Editing a minibinder against a Lentisphaerota PIN domain protein

The starting design is an 89-residue minibinder that lays its strands, a long loop and a helix against a largely helical face of its target, a PIN domain-containing protein from Lentisphaerota. All structures and outcomes here are computed, and none has been checked by experiment.

Target sequence: MKLLVGTDILIDVALDRMPFSNDASLLLDKLEMRQADGFIAWHSLSNLYYICSSSVHDRKLKGYIKELLLFLSVSETTTKDAIHALDLNVGDFEDAMQISAAISCKADYMVTRNIRDFKHSPVPAYLPGEMIGIIDRNL

Starting design: MDFKNIKFEKIKEKDGDDEKTYLIVYMEDEDGKEYADKWRVIKDKSNGKYKSSPVPFSEDVPDNDNPNFDYAELFAAQREAVKEYLEKQ

Backbone model:
């Protein structure tokens, strides 16, 4: 089972943003335990770094990102996937890039708080709490 | 790199109507420099066990003078220490 973890989920955990961070953190723990295969879009690392960099020292933030990459894999994407993202009818281009990354790694699901923006994604999107339930039923 | 003198401090903080439980993990490096980082403690509803994740917004400690200091090694050591602590709860 392959999951594309949304940029917002990574940020919710990193900033401990309530109420969202509880389920997001539990989801990442299940991915660390290898109960599903977690993937991220390449550009999500840039967003995470940029948002956190005002509050976390560069070297410490890079250490945190390295820790995440012990159990999260970057979806392999090329120019073809960027062009595909441009062709998606999605209001937010950053979300389109995540959808293209999910297609490239053959993700079964995407995980995000922002379900509405992913309503028409060819890869079904779930909230972290819903995804935890799906993972637990497939063990 | 080895870490020593591992200590824990459990704290609770309010966030609006929510209550957050953190575990502060104190560790010393081989030069005696102390690191402290906050880890969220969350009850997993599926099994009733406690889990944790790192919160990179912890109290600032001056950067290590060694430009090759690997914070990923620090976080990995903290994660293992937190897991062991929580298994005893």
């Amino acid at each position: 089972m392959k999951l594309l973890v949304g940029t917002d989920i990574l940020i919710d955990v990193a900033l401990d943003r309530m109420p969202f961070s509880n389920d997001a953190s539990l989801l990442l723990d299940k991915l660390e335990m290898r109960q599903a295969d977690g993937f991220i879009a390449w550009h999500s690392l840039s967003n995470l770094y940029y948002i956190c960099s005002s509050s976390v020292h560069d070297r410490k933030l890079k250490g945190y990102i390295k820790e995440l990459l012990l159990f999260l894999s970057v979806s392999e994407t090329t120019t073809k996937d960027a062009i595909h993202a441009l062709d998606l009818n999605v209001g937010d281009f950053e979300d389109a890039m995540q959808i293209s990354a999910a297609i490239s790694c053959k993700a079964d699901y995407m995980v995000t708080r922002n379900i509405r923006d992913f309503k028409h994604s060819p890869v079904p999107a779930y909230l972290p709490g819903e995804m935890i339930g799906i993972i637990d039923r497939n063990l | 790199m080895d870490f020593k003198n591992i200590k824990f401090e459990k704290i609770k903080e309010k966030d609006g109507d929510d209550e957050k439980t953190y575990l502060i993990v104190y560790m010393e490096d081989e030069d005696g420099k102390e690191y402290a980082d906050k880890w969220r403690v969350i009850k997993d509803k599926s099994n009733g066990k406690y889990k944790s994740s790192p919160v990179p917004f912890s109290e600032d400690v001056p950067d290590n003078d060694n430009p090759n200091f690997d914070y990923a090694e620090l976080f990995a050591a903290q994660r293992e220490a937190v897991k062991e602590y929580l298994e005893k709860q």

The binder's strands cover the target from Asp16 to Asp29, with binder Lys20, Tyr22 and Arg40 converging on Asp16. In the loop, Pro56 and Phe57 rest against target Ala14 and its neighbours. The binder's helix sets Phe75 against target Lys60, Gly63, Tyr64 and Glu67, then offers Arg79 and Lys83 to the acidic pair Glu32 and Glu67. Each step edits the parent sequence, meaning the best design so far, and is compared with it.

The first step puts serine in place of Pro56, histidine in place of Phe57 and serine in place of Asp60, leaving a weaker predicted binder. Ser56 hydrogen-bonds to the backbone of target Ala14 but lacks proline's contact with Tyr64. Phe57 lay among target Ala14, Leu15, Cys52, Ser55 and Val56, whereas histidine only grazes Leu15 and Val56. Position 60 makes no lasting contact either way. Polar side chains probably suit this mostly nonpolar patch poorly, though the edits are not separated.

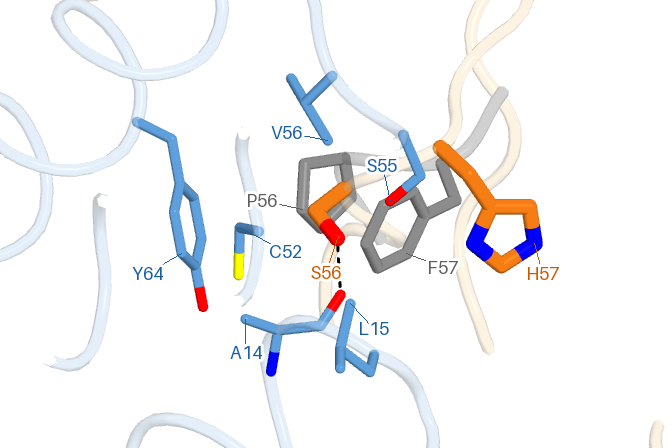
Histidine in place of Phe57 and serine in place of Pro56 near target Ala14, Leu15, Val56 and Tyr64, with old side chains gray, new ones orange and target residues blue. Only one of the repeated predictions is pictured each time, with dashes for its possible hydrogen bonds; some don't hold up in repeat predictions, and the text doesn't count them.

With leucine in place of Arg40, arginine in place of Lys43 and aspartate in place of Glu59, the binder likely ranks below the parent sequence. Arg40 formed a salt bridge with target Asp16 and a hydrogen bond to Asn22, and leucine can make neither. Binder Lys20 also loses part of its hold on Asp16. The other edits are conservative and away from the target, making position 40 the main suspect.

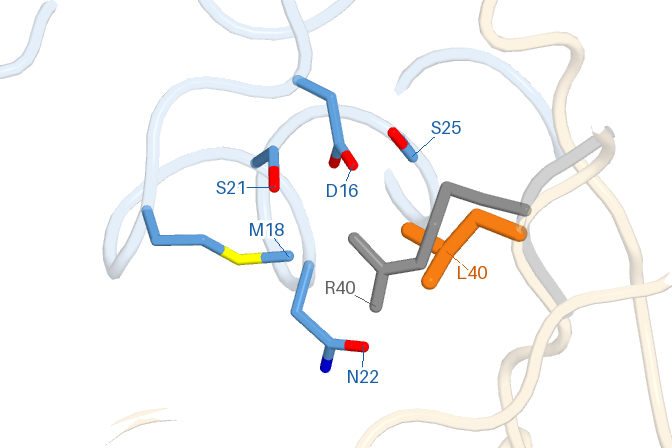
Leucine in place of Arg40, with target Asp16, Ser21, Asn22 and Ser25.

Arginine in place of Phe75 is predicted to reduce affinity. It gains a salt bridge with target Glu67 but gives up the ring's contacts with Lys60, Gly63 and Tyr64. An exposed ion pair apparently cannot repay the loss of a broad, flat surface against the target helix.

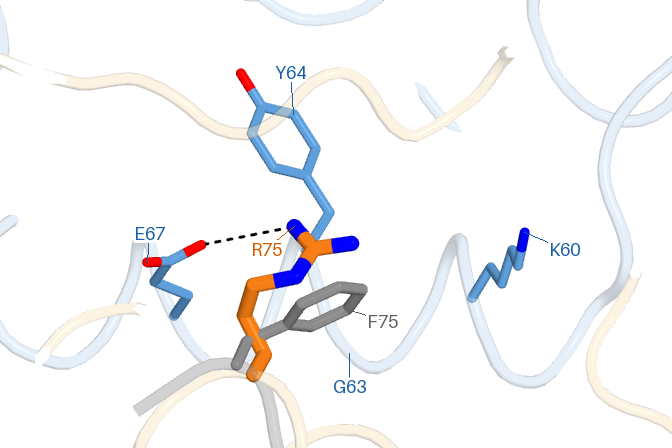
Arginine in place of Phe75, with target Lys60, Gly63, Tyr64 and Glu67.

After glycine in place of Asn64 and tyrosine in place of Ala76, modelled binding moves downward. The backbone hydrogen bond from position 64 to target Arg59 disappears, while Tyr76 only brushes Glu67, as alanine did. Binder Pro54, Pro56 and Phe75 all lose contact with target Tyr64, suggesting a disturbed fit that could stem from either edit.

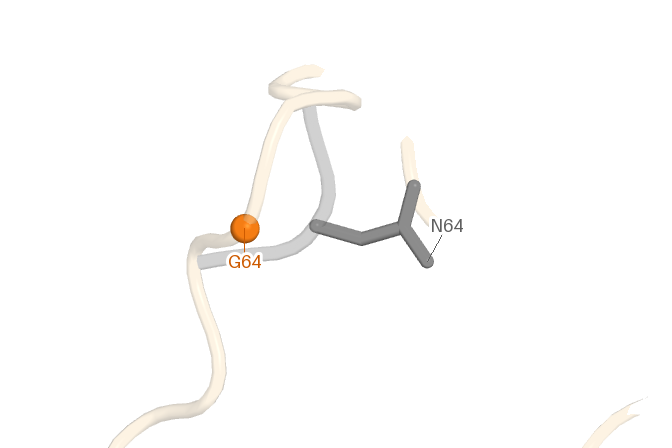
Glycine in place of Asn64, with the old binder overlaid on the new pose and no target residue near enough to draw.

Tyrosine in place of Asp18 greatly strengthens predicted binding. Aspartate lay against target Met18, and tyrosine covers both Met18 and Pro19. An aromatic ring is a natural partner for methionine and proline, and probably also costs less to remove from water than a carboxylate. A backbone hydrogen bond also appears between binder Ser58 and target Ser55. Tyr18 is carried forward.

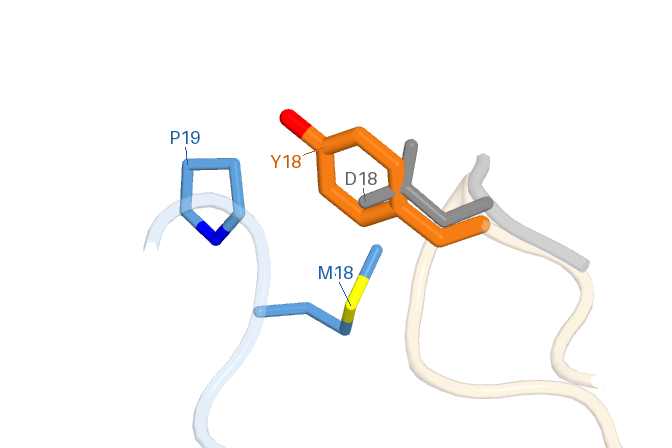
Tyrosine in place of Asp18, with target Met18 and Pro19.

Leucine in place of Tyr18, together with glutamate in place of Arg79, leaves a much weaker predicted binder. No reliable pose emerges, so the new contacts cannot be read. The edits remove the ring from target Met18 and Pro19 and put an acid where arginine paired with Glu32 and Glu67. Charge repulsion is plausible, but either edit could be responsible.

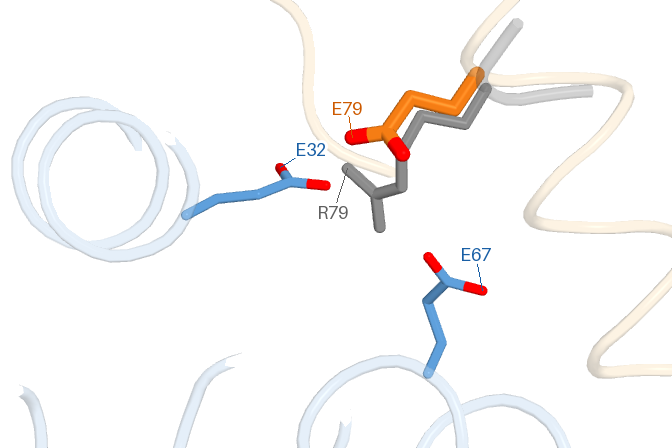
Glutamate in place of Arg79, with target Glu32 and Glu67.

With isoleucine in place of Pro56 and glutamine in place of Glu59, the binder likely ranks alongside the parent sequence, which stays. Isoleucine keeps proline's contacts with target Ala14, Val56 and Tyr64, adding Cys52 and a backbone hydrogen bond to Ala14. Position 59 stays out of contact. Further along the loop, backbone hydrogen bonds to target Ser55 and Arg59 give way to contacts from binder Asp63 and Asp65, so gains and losses may cancel.

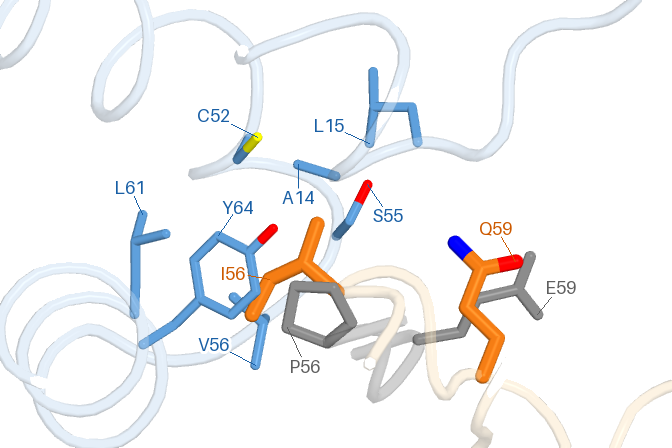
Isoleucine in place of Pro56 and glutamine in place of Glu59, with target Ala14, Cys52, Val56 and Tyr64.

Lysine in place of Phe75 and arginine in place of Lys83 together lower the computed affinity. Lys75 pairs with target Glu67 but abandons Lys60, Gly63 and Tyr64. Arg83 keeps the bridge to target Glu32 and reaches Asp29 and Met33. The pose shifts, and binder Asp37 loses its bridge to target Lys60. As with arginine at 75, the missing ring is the likely cost.

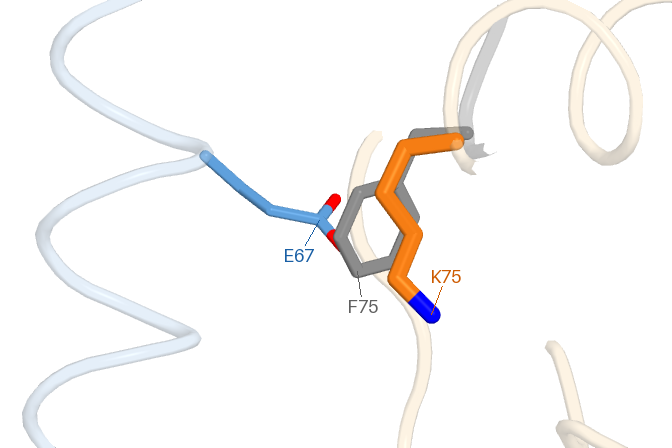
Lysine in place of Phe75 near target Glu67, with the old binder overlaid on the new pose.

With leucine in place of Arg40, now as a lone edit, modelled binding moves sharply downward. The salt bridge to target Asp16 and the hydrogen bond to Asn22 go, and leucine merely skims Asp16 and Ser25. Binder Phe57 gains contacts, evidently without compensating. This polar site appears to need arginine's reach and charge.

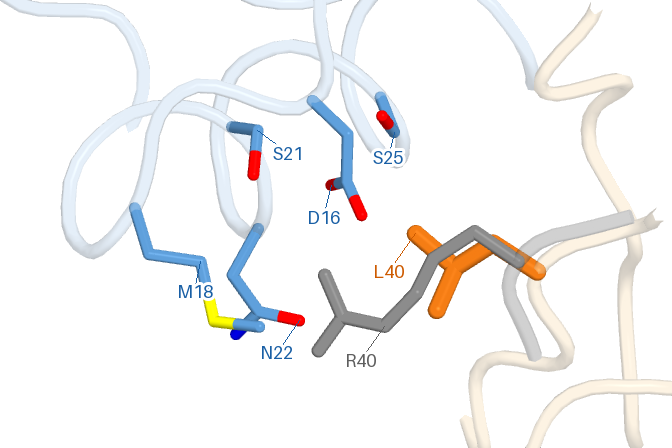
Leucine in place of Arg40, with target Asp16, Asn22 and Ser25.

Serine in place of Lys51 and valine in place of Ala76 strengthen predicted binding, and both are carried forward. Serine still touches target Asp29 but loses lysine's salt bridge to it and the contact with Leu26. Val76 lightly meets target Glu67 and Leu70. Elsewhere, binder Asp44 pairs with target Lys30 and binder Asp63 hydrogen-bonds to His57, while binder Arg79 loses its bridge to Glu32. These contacts do not clearly explain the gain, and neither edit can claim it alone.

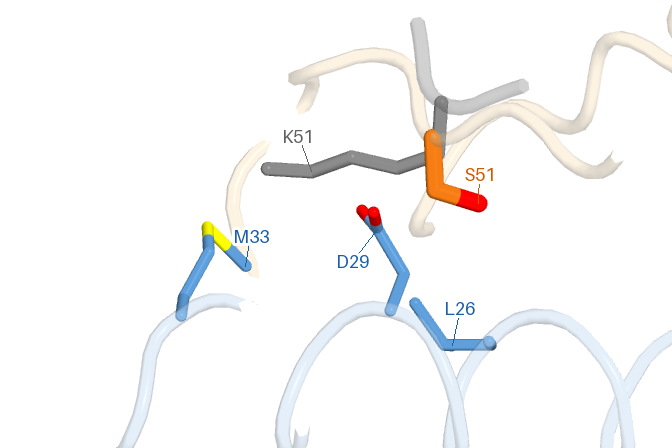
Serine in place of Lys51, with target Leu26, Asp29 and Met33.

Arginine in place of Lys83, by itself, leaves an equally good binder in the prediction and is not kept. It again adds a bridge to target Asp29 and contact with Met33 while keeping Glu32. Either basic residue seems sufficient here, which also points to Lys75 as the trouble in the earlier pair.

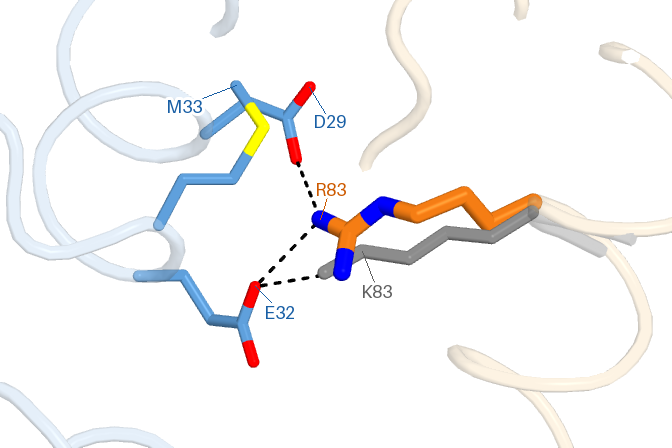
Arginine in place of Lys83, with target Asp29, Glu32 and Met33.

With asparagine in place of Ser46, the binder likely ranks level with the parent sequence, which is retained. Serine's hydrogen bond to target Asp136 gives way to glancing contact with Ile132 and Asp136, and binder Asp44 ends up near the like-charged Asp136. That peripheral hydrogen bond seems to contribute little.

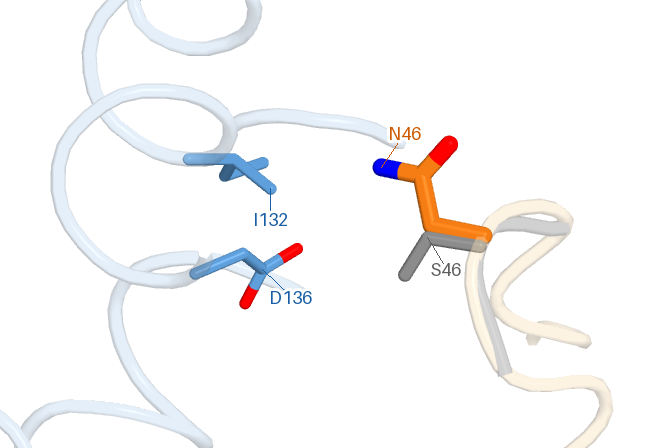
Asparagine in place of Ser46, with target Ile132 and Asp136.

Glutamate in place of Thr21 and tryptophan in place of Tyr71 are together predicted to be neutral for affinity, and neither is kept. Position 21 has no persistent target contact, and tryptophan lies against the same target His57, Arg59 and Lys60 as tyrosine. Either ring can apparently cover these side chains, and the larger one finds no new partner.

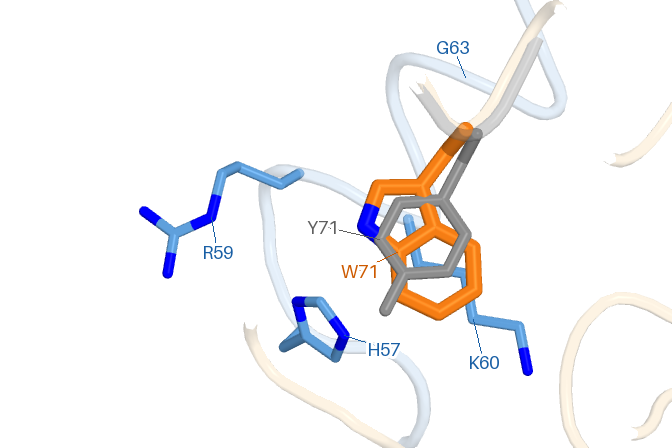
Tryptophan in place of Tyr71, with target His57, Arg59 and Lys60.

After glycine in place of Ser52, isoleucine in place of Phe57 and leucine in place of Phe69, modelled binding moves upward, and all three join the parent sequence. Phe57 here touched target Ala14 and Leu15, while isoleucine contacts Leu15 and Ser55, keeping the position hydrophobic. Position 52 stays at the fringe of target Asp29, and 69 stays off the interface. Binder Ser51 gains a hydrogen bond to Asp29, perhaps helped by a more flexible glycine next door, but the credit belongs to the set.

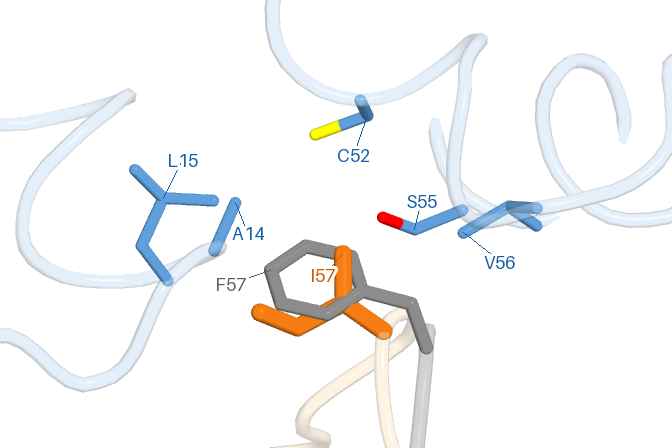
Isoleucine in place of Phe57, with target Ala14, Leu15 and Ser55.

Aspartate in place of Ser51 and alanine in place of Gly52 greatly weaken predicted binding. Where serine hydrogen-bonded to target Asp29, one carboxylate now faces another, and a new bridge from binder Arg79 to Asp29 does not make up for it. Ala52, like glycine, hardly meets the target. Repulsion is the likeliest cause, although a backbone effect at 52 remains possible.

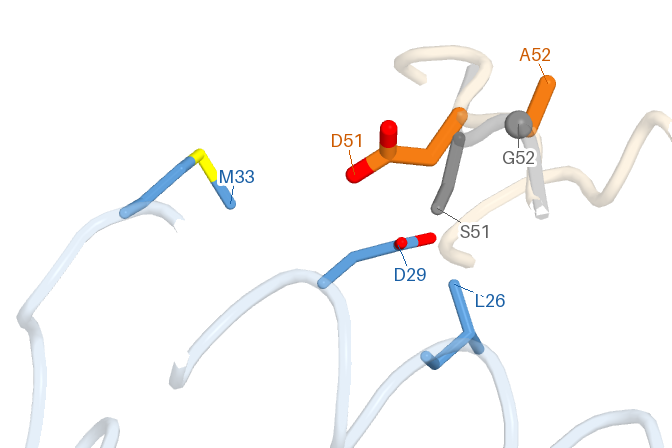
Aspartate in place of Ser51 and alanine in place of Gly52, with target Leu26, Asp29 and Met33.

Methionine in place of Ser51 leaves a binder predicted to be just as good, so serine stays. The hydrogen bond to target Asp29 is exchanged for packing along Ser25, Leu26 and Asp29. The position seems to accept small polar or longer nonpolar side chains, which supports charge as the problem with aspartate.

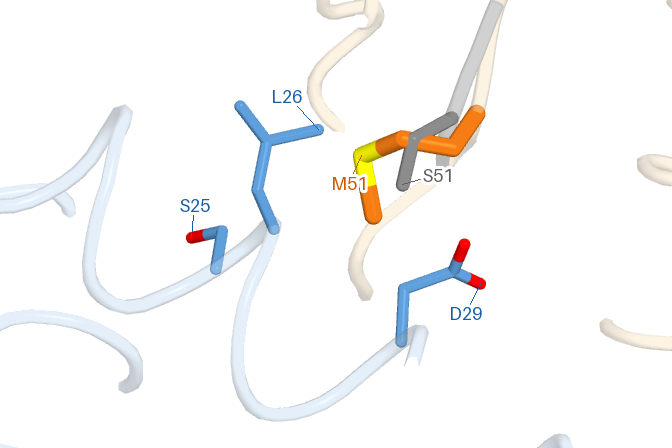
Methionine in place of Ser51, with target Ser25, Leu26 and Asp29.

With arginine in place of Lys20, tyrosine in place of Ile42 and phenylalanine in place of Asp65, the binder likely ranks far below the parent sequence. Arg20 reproduces lysine's contacts with target Asp16 and Met18. Tyr42 leaves target Asn22 for Ser25 and Leu26, hydrogen-bonding to the Ser25 backbone. Phe65 lies against target Arg59 but loses aspartate's salt bridge to it and the contact with His57. The hydrogen bonds from binder Ser46 and Asp63 also vanish. Bulk at 42 or lost charge at 65 could each contribute.

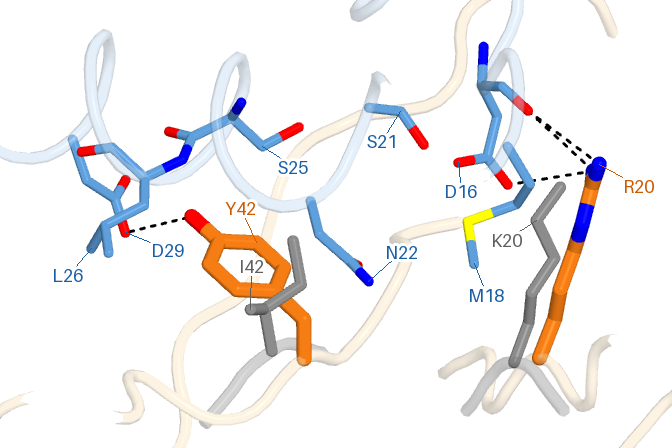
Tyrosine in place of Ile42 and arginine in place of Lys20, with target Asp16, Met18, Asn22, Ser25 and Leu26.

Alanine in place of Asp44, methionine in place of Phe75 and asparagine in place of Lys83 are predicted to reduce affinity greatly. Ala44 still touches target Leu26 but cannot pair with Lys30. Met75 keeps target Tyr64 and Glu67 while losing Lys60 and Gly63, and Asn83 loses the bridge to Glu32. Each edit removes something, so the cost cannot be apportioned.

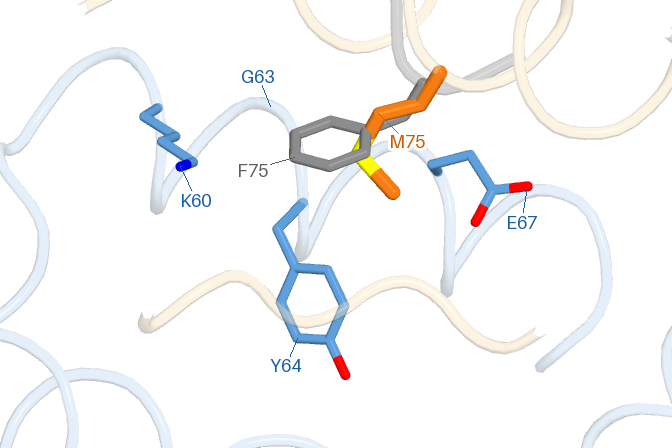
Methionine in place of Phe75, with target Lys60, Gly63, Tyr64 and Glu67.

The best design overall carries Tyr18, Ser51, Gly52, Ile57, Leu69 and Val76. It is predicted to bind far better than the starting design, with a confidently modelled interface.

Final design: MDFKNIKFEKIKEKDGDYEKTYLIVYMEDEDGKEYADKWRVIKDKSNGKYSGSPVPISEDVPDNDNPNLDYAELFVAQREAVKEYLEKQ

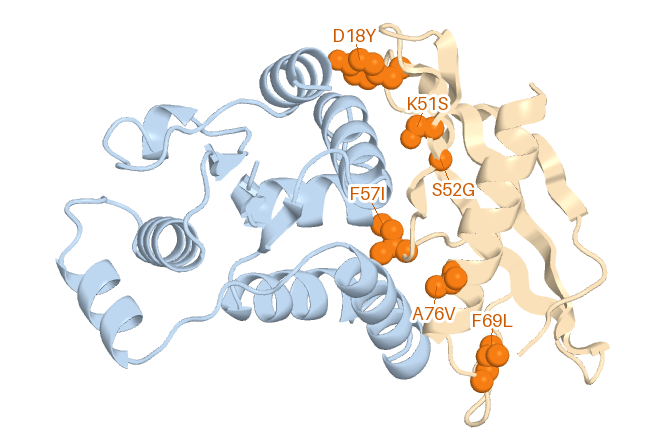
The whole final complex, with the target pale blue, the binder pale orange and side chains that differ from the start as orange spheres.

For this target, the predictions most clearly favor three binder residues, each supported by a lone edit: tyrosine at 18 over target Met18 and Pro19, arginine at 40 against Asp16 and Asn22, and phenylalanine at 75 along the helix from Lys60 to Glu67. Evidence from combined edits suggests hydrophobic residues at 56 and 57 near target Ala14 and Leu15, and either tyrosine or tryptophan at 71.

Around these, the favored designs complement the target's charges, with basic binder residues at 20, 79 and 83 facing Asp16, Glu67 and Glu32, and acidic ones at 44 and 65 facing Lys30 and Arg59. Serine or methionine suits position 51. The predictions argue against leucine at 40 or trading the ring at 75 for a salt bridge and, less directly, against polar residues at 56 and 57 or acids at 51 and 79, where the target is already negatively charged.